Side-chain edits in a nanobody designed against a bacterial gamma-butyrobetaine hydroxylase-like N-terminal domain-containing protein

Target sequence: MQQVYWPTELRLSADKRTLAVAFDDGARYSLDAEYLRVMSPSAEVKGHAPDQKKTVAGKKSVMILAVDPVGNYAVRLQFDDMHDTGLYTWDLLRDLGARRDRHWGEYLEELAAKGLSR

Starting nanobody, numbered sequentially along the chain: QVQLVESGGGPVEAGGSLRLSCAASGRTSSSYVYAWFRQAPGKEREFLSVLRVSRGRTSIADSVKGRFTMSRDPAKITVYLQMNGLKPEDTAVYYCAATPTTHNWILIMESEFDDWGQGTQVTVSS

In silico complex, binder last:
Amino acid sequence: MQQVYWPTELRLSADKRTLAVAFDDGARYSLDAEYLRVMSPSAEVKGHAPDQKKTVAGKKSVMILAVDPVGNYAVRLQFDDMHDTGLYTWDLLRDLGARRDRHWGEYLEELAAKGLSR
Amino acid sequence: QVQLVESGGGPVEAGGSLRLSCAASGRTSSSYVYAWFRQAPGKEREFLSVLRVSRGRTSIADSVKGRFTMSRDPAKITVYLQMNGLKPEDTAVYYCAATPTTHNWILIMESEFDDWGQGTQVTVSS
Repeated sequence: MQQVYWPTELRLSADKRTLAVAFDDGARYSLDAEYLRVMSPSAEVKGHAPDQKKTVAGKKSVMILAVDPVGNYAVRLQFDDMHDTGLYTWDLLRDLGARRDRHWGEYLEELAAKGLSR
Repeated sequence: QVQLVESGGGPVEAGGSLRLSCAASGRTSSSYVYAWFRQAPGKEREFLSVLRVSRGRTSIADSVKGRFTMSRDPAKITVYLQMNGLKPEDTAVYYCAATPTTHNWILIMESEFDDWGQGTQVTVSS
């Protein structure tokens, strides 16, 4: 399978709360740290099976402390709540950017269903 | 590593223009990335623009898009920041930064830049 979109630039904002990602087709996305944190692909969040997924709440003030390249295909994000096990592939970052309203809407519905808040 | 020296700062009236220069010397290569940052009093250092030598690509922060332009003189290993339509909120120390990269993409974070100039003050009066 061929990678369709390749990044050209990743930029962490000065306040560490926004990761900007630009792709080679000209698309640009601004991904806030809370969103990236609650959508983390790590096993601690996604679990080892679909029914083990955790709803992460209370991350409204989280910051990204580090962005570590992993080969040519991903970055690992380190958050100030000590979460650093999420590997964000380019496909994942693209999906999170392009479908943000859908993902965020589903997350908010999940919070409401479980009686949790942001 | 490279040595960076900024110049071209100073006082300017609102609406005016300045061109900042960053002269680079030492070990330079086509794998180098050059960037401009600024730091206003009491604020964090802010990314403004970046240029990849190998690709000739530039990128500019949304906050200054349309007013600021980055360019390079390859003959002298000098990068420039052309600043037009200056506003009092552009008052800051402007820094040139450089780092080598091995990726087809760049990571723009203050900590990712190995080499920094001493900065040049830009002061925009109303």

All structures and effects on binding described here are computed, and none is measured.

1. The first candidate carries S59→Y in CDR2 of the starting nanobody, which serves as the template, and the edit is predicted to destabilize the complex greatly. In the template, S59 forms a hydrogen bond with the target's E9. With tyrosine, no reliable binding arrangement emerges. Both side chains bear a hydroxyl, but tyrosine holds it at the far end of a rigid ring, and may be too long and bulky for the space beside E9.

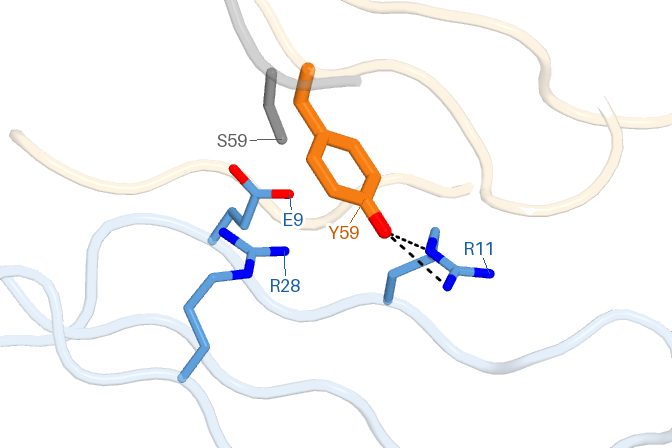
The S59→Y edit near target residues E9, R11 and R28, with the old side chain in gray, the new one in orange and the target's residues in blue. Each close-up shows one of several predicted models, with close polar atoms joined by dashes; the description keeps to bonds found in a majority of the models.

2. L107→V and I108→W, made together in CDR3, are strongly disfavored by the calculation. The template's L107 rests against the target's L10 and V67, while I108 lies over E9 and R11 and pairs its backbone with L10 and L12 of that target strand. The candidate has no dependable placement on the target. Valine may fall short of the nonpolar surface, or tryptophan may crowd the paired backbones, but the two effects cannot be separated.

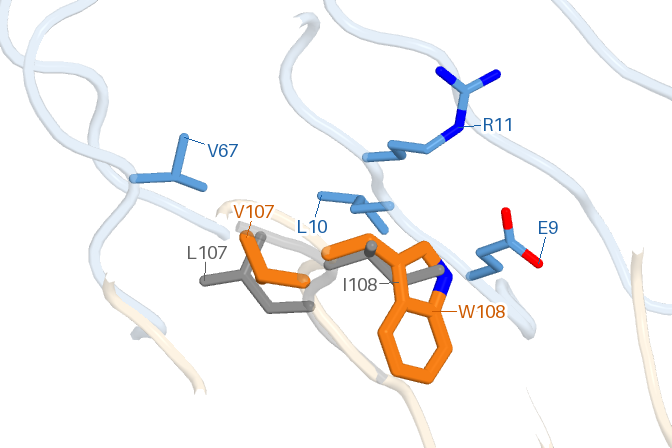
L107→V and I108→W laid onto the earlier design's pose, with target residues E9, L10, R11 and V67.

3. The single edit L107→S is expected to hurt binding severely. Leucine covers the target's L10 and V67, whereas the serine candidate cannot be docked with any certainty. A small polar side chain would leave these hydrophobic residues poorly covered. Since nothing else changes, position 107 appears to be an anchor of the interface.

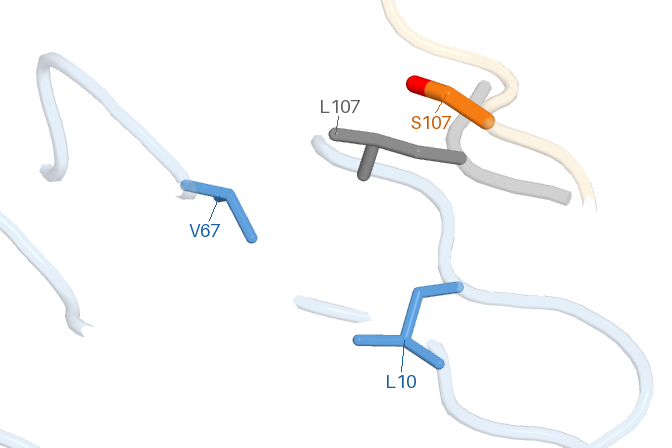
L107→S laid onto the earlier design's pose, beside the target's L10 and V67.

4. The calculation favors H103→R in CDR3, and this candidate becomes the template. Histidine packs against the target's P69, which arginine only grazes. A long, charged side chain can sit comfortably in solvent at the rim of an interface, but the contacts do not explain the gain.

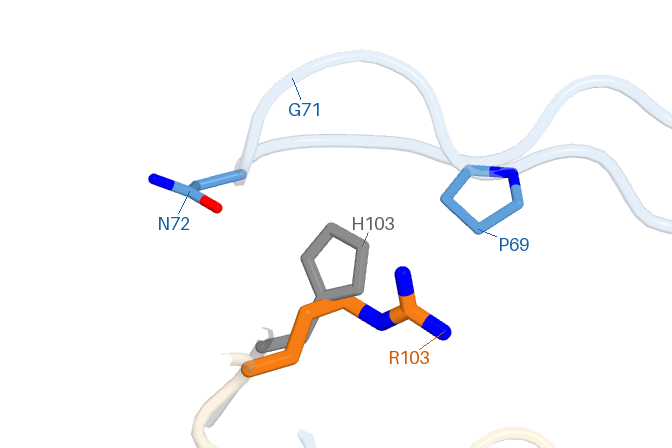
H103→R with the target's P69, G71 and N72.

5. Combining R103→M with W105→Y is predicted to destabilize the complex, so the template stands. Methionine restores closer packing on the target's P69. The template's W105 spreads across a largely nonpolar patch formed by the target's P7, T8, L10, P69, V75 and W90, and the smaller tyrosine no longer reaches P69 or V75. Elsewhere, the nanobody's R57 settles against T8 and its I106 loses contact with E9. Either edit could be responsible, though tighter packing from position 103 is evidently not enough to carry the pair.

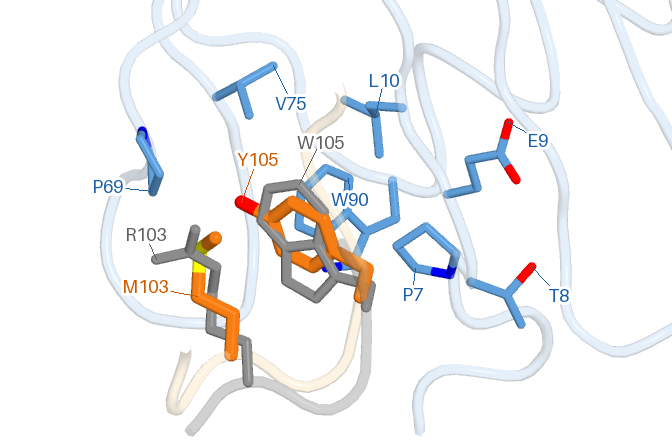
R103→M and W105→Y among target residues P7, T8, E9, L10, P69, V75 and W90.

6. A large loss of stability is predicted for R52→K in CDR2 together with L107→M. Neither arginine nor lysine at 52 makes lasting contact with the target. In the current template, L107 touches the target's L10, V67 and P69, and methionine retains only L10 and V67. The nanobody's R57 again gains packing on T8, while I106 comes away from E9. A flexible, unbranched chain may fill this site less well than leucine, although an indirect effect of K52 cannot be excluded.

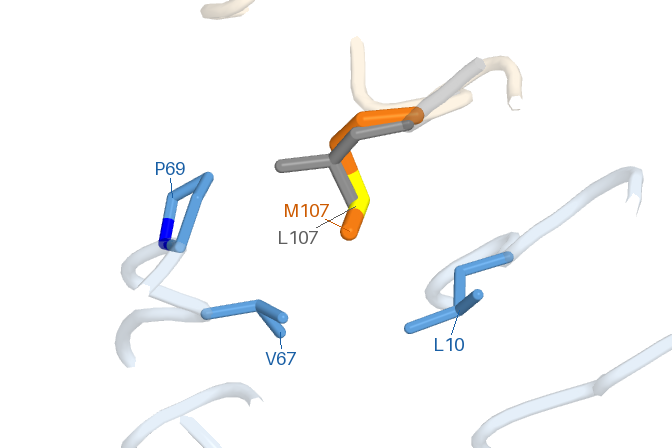
L107→M against the target's L10, V67 and P69.

7. R57→H in CDR2, paired with W105→Y, is expected to help, and both edits enter the template. Position 57 exchanges a faint contact with the target's T8 for a faint one with E9. Tyrosine at 105 again keeps P7, T8, L10 and W90 while giving up P69 and V75, and the nanobody's I106 stops packing on E9. The same tyrosine appears in the disfavored candidate 5, so the difference between these candidates lies at positions 57 and 103. The full reach of tryptophan seems dispensable, but this does not show that tyrosine is itself an improvement.

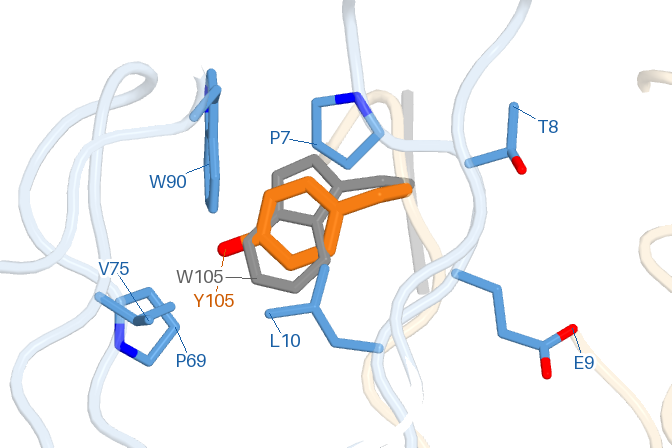
W105→Y with target residues P7, T8, E9, L10, P69, V75 and W90.

8. The pair Y105→E and I108→L is heavily disfavored and is not retained. In the template, Y105 covers the target's P7, T8, L10 and W90, and I108 sits over E9 and R11, but the candidate finds no convincing position. Placing a carboxylate on a mostly nonpolar patch is probably costly. Leucine also lacks the β-branching that suits isoleucine to an extended backbone, so both edits may contribute.

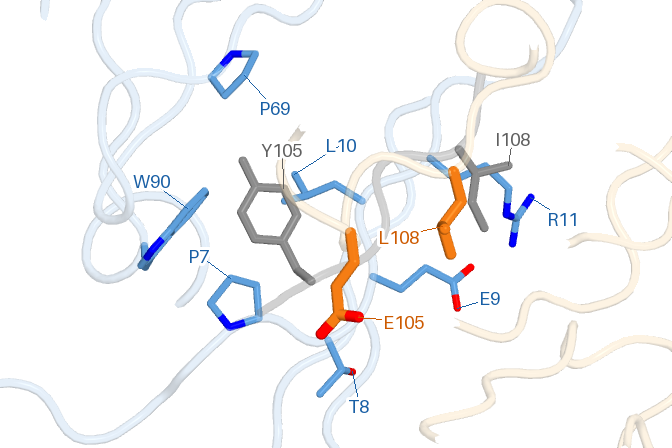
Y105→E and I108→L near the target's P7, T8, E9, L10, R11, P69 and W90.

9. Restoring arginine with H57→R is predicted to destabilize the complex, and histidine stays. The light contact of H57 with the target's E9 gives way to an equally light one between R57 and T8. This single edit shows that the calculation prefers histidine when Y105 is present, which supports a role for R57→H in candidate 7. Such weak contacts say little about why.

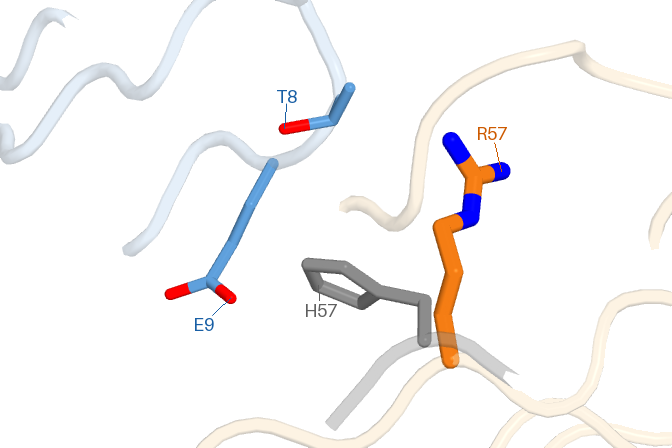
H57→R beside the target's T8 and E9.

10. I106→Y with I108→E is expected to hurt substantially. Both template isoleucines pair with the target strand through backbone hydrogen bonds, I106 with T8 and L10, and I108 with L10 and L12. The candidate yields no trustworthy model of the complex. Main-chain bonds can in principle survive a side-chain edit, but both replacements remove β-branching. Glutamate at 108 would also lie close to the target's E9, where repulsion might outweigh any attraction to R11.

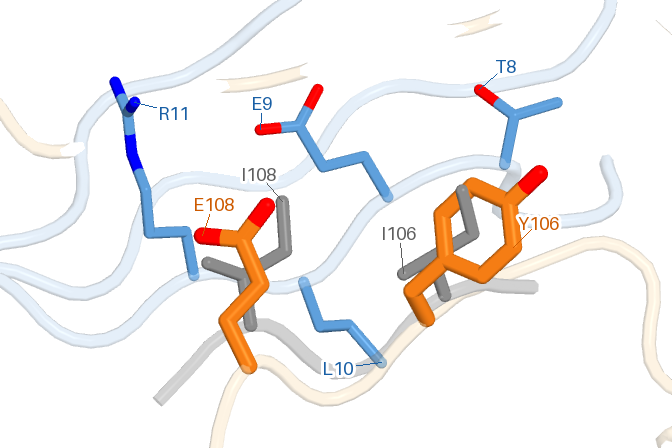
I106→Y and I108→E along target residues T8, E9, L10 and R11.

11. N104→R and M109→A, both in CDR3, leave the predicted stability essentially unchanged, and the template is kept. Asparagine only brushes the target's P7 and T8, whereas arginine packs against W6, an aromatic partner well suited to its long chain and flat charged end. Methionine at 109 contacts the target's L12 and V67, while alanine keeps just a trace of the L12 contact. A gain at 104 may offset a loss at 109, or both edits may matter little.

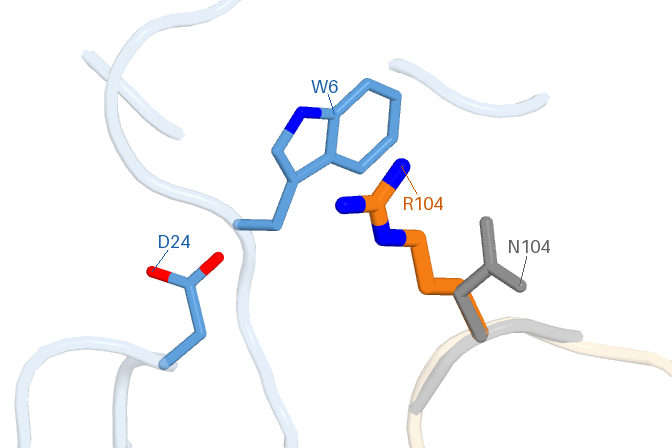
N104→R with the target's W6 and D24.

12. The calculation strongly disfavors Y105→I combined with I108→Q. The template's ring on the target's P7, T8, L10 and W90 and its isoleucine over E9 and R11 are both replaced, and the nanobody's placement becomes uncertain. Isoleucine at 105 is hydrophobic but lacks a broad aromatic face, while glutamine at 108 is polar and flexible. Either change could account for the result.

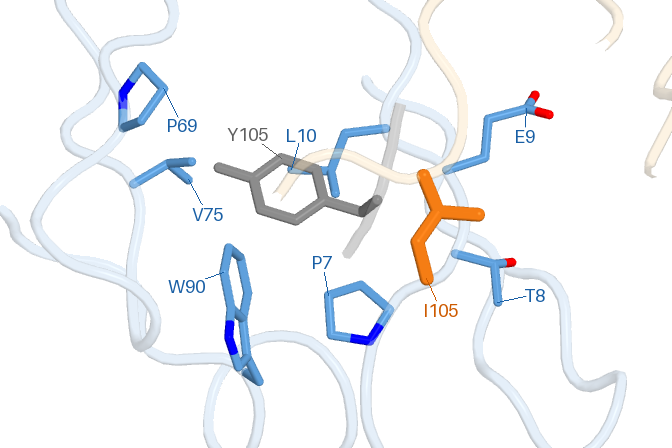
Y105→I laid onto the earlier design's pose, with target residues P7, T8, E9, L10, P69, V75 and W90.

13. Together, N104→T and I106→F are predicted to destabilize the complex sharply. The template's N104 hardly meets the target's P7 and T8, whereas I106 is bonded through its backbone to T8 and L10. No well-defined complex is obtained for the candidate. As in candidate 10, an aromatic ring at 106 accompanies a large predicted loss, which suggests that bulk here disturbs strand pairing, although neither candidate tests that edit alone.

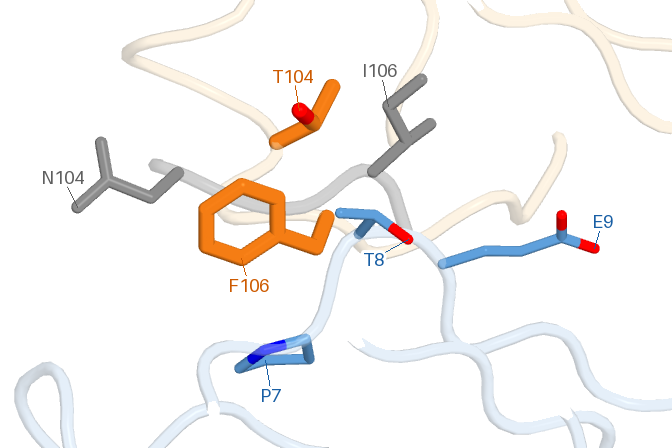
N104→T and I106→F near the target's P7, T8 and E9.

14. N104→R with I106→V is favored by the calculation, and both edits pass into the template. Arginine again trades the marginal contacts of asparagine with the target's P7 and T8 for packing on W6. Valine preserves the backbone hydrogen bonds to T8 and L10, consistent with a compact β-branched residue being sufficient here. Unlike candidate 11, this one retains M109. The W6 contact is a plausible source of the gain, but its share cannot be distinguished from that of valine.

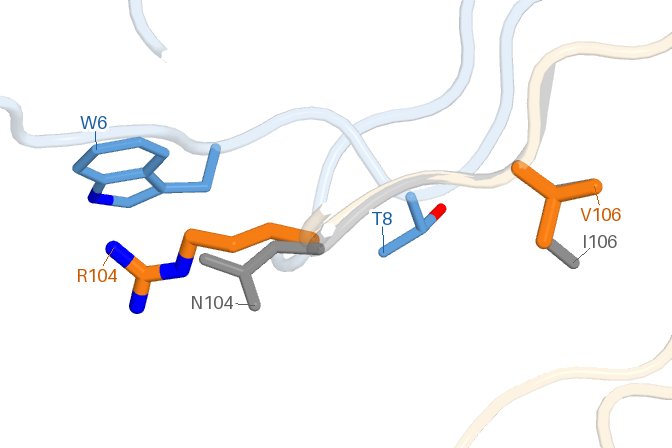
N104→R and I106→V with the target's W6 and T8.

15. The conservative pair Y105→F and L107→I is expected to hurt, so the template is unchanged. Phenylalanine keeps the contacts of tyrosine with the target's P7, T8, L10 and W90 and adds P69, while the nanobody's V106 gains packing on E9. Isoleucine at 107 holds V67 and P69 but loses L10. Its different branching may fit the site less well, in keeping with the other replacements of L107, though removal of the tyrosine hydroxyl could also matter.

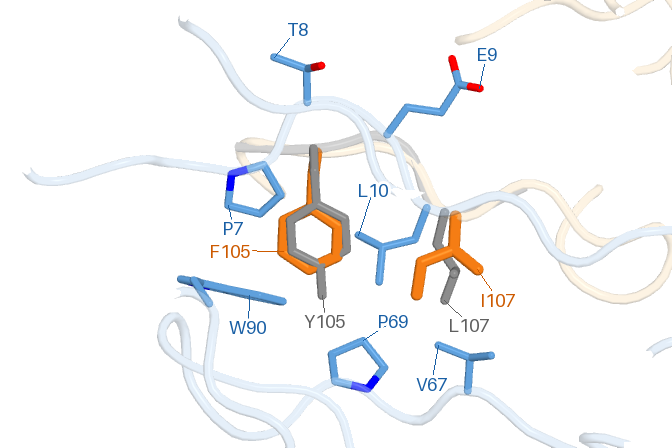
Y105→F and L107→I among target residues P7, T8, E9, L10, V67, P69 and W90.

16. E112→K in CDR3 is predicted to have no appreciable effect, and it is not adopted. Glutamate has no persistent contact with the target, whereas lysine forms a salt bridge with the target's D68 and a hydrogen bond to the backbone of V67. These new interactions may only repay the cost of ordering a flexible side chain and shedding its water.

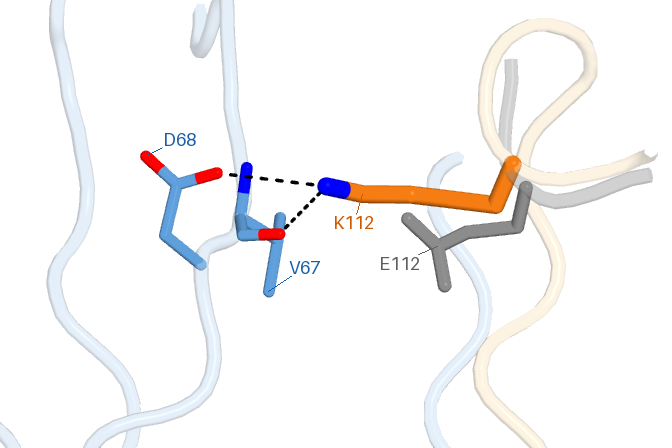
E112→K beside the target's V67 and D68.

17. H57→R, now made in the template containing R104 and V106, is again disfavored. In this template H57 forms a hydrogen bond with the target's E9, which arginine replaces with a glancing contact on T8. Although arginine carries the complementary charge, it does not engage E9 in the model. The shorter histidine seems better placed to do so, and it remains in the template.

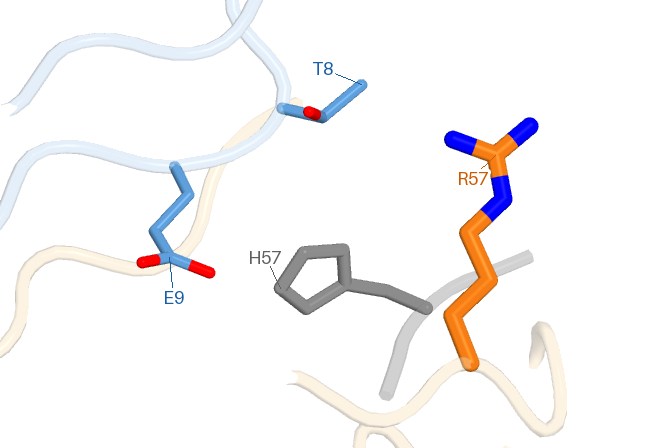
H57→R with target residues T8 and E9.

18. R104→W together with I108→T is predicted to destabilize the complex greatly. Tryptophan extends the packing at 104 from the target's W6 to P7, N72 and W90, and donates a hydrogen bond to the P7 backbone. Threonine still lies over E9 and R11 and adds hydrogen bonds to E9 and the L10 backbone. It keeps the main-chain pairing with L10 but loses that with L12. The nanobody's H57 also loses its bond to E9, and L107 leaves V67. The added contacts seem not to compensate for a disturbed core, though neither edit can be singled out.

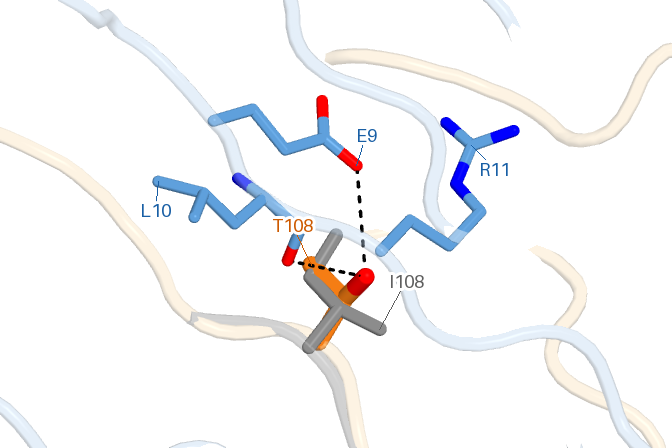
I108→T beside the target's E9, L10 and R11.

The best design overall is candidate 14, which carries R57→H, H103→R, N104→R, W105→Y and I106→V. It has a confidently modelled interface and is predicted to form a much more stable complex than the starting nanobody.

Final sequence: QVQLVESGGGPVEAGGSLRLSCAASGRTSSSYVYAWFRQAPGKEREFLSVLRVSRGHTSIADSVKGRFTMSRDPAKITVYLQMNGLKPEDTAVYYCAATPTTRRYVLIMESEFDDWGQGTQVTVSS

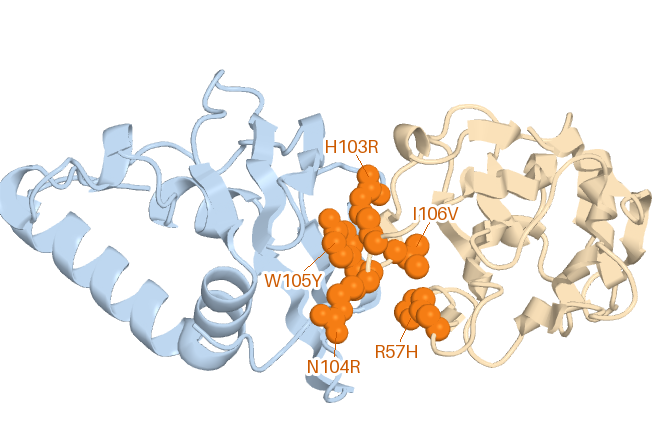
The whole final complex, with the target in pale blue, the nanobody in pale orange and the side chains that differ from the start as orange spheres.

For this target, the predictions favor a CDR3 that pairs its backbone with the strand from T8 to L12, through nonpolar β-branched residues: valine or isoleucine at 106 and isoleucine at 108. Between them, leucine at 107 covers the target's L10, V67 and P69. Every candidate that alters 107 or 108 is disfavored, although only L107→S is tested alone. Position 105 appears to need an aromatic ring, tyrosine or tryptophan, on the patch around the target's P7, L10 and W90.

Around this core, the calculation prefers histidine at 57 and serine at 59 as hydrogen-bond partners for the target's E9, and arginine at 103 beside P69. The best design also sets R104 against the target's W6, M109 against L12 and V67, and the framework residue F47 against R11, though their separate contributions are unresolved. The predictions argue against a bulky residue at 59 and a small polar one at 107 and, on the evidence of paired edits, against rings at 106, non-aromatic residues at 105, and polar or oversized residues at 108. Extra contacts at the rim do not by themselves improve predicted binding, and they appear to be a poor exchange for strand pairing and the packing beside it.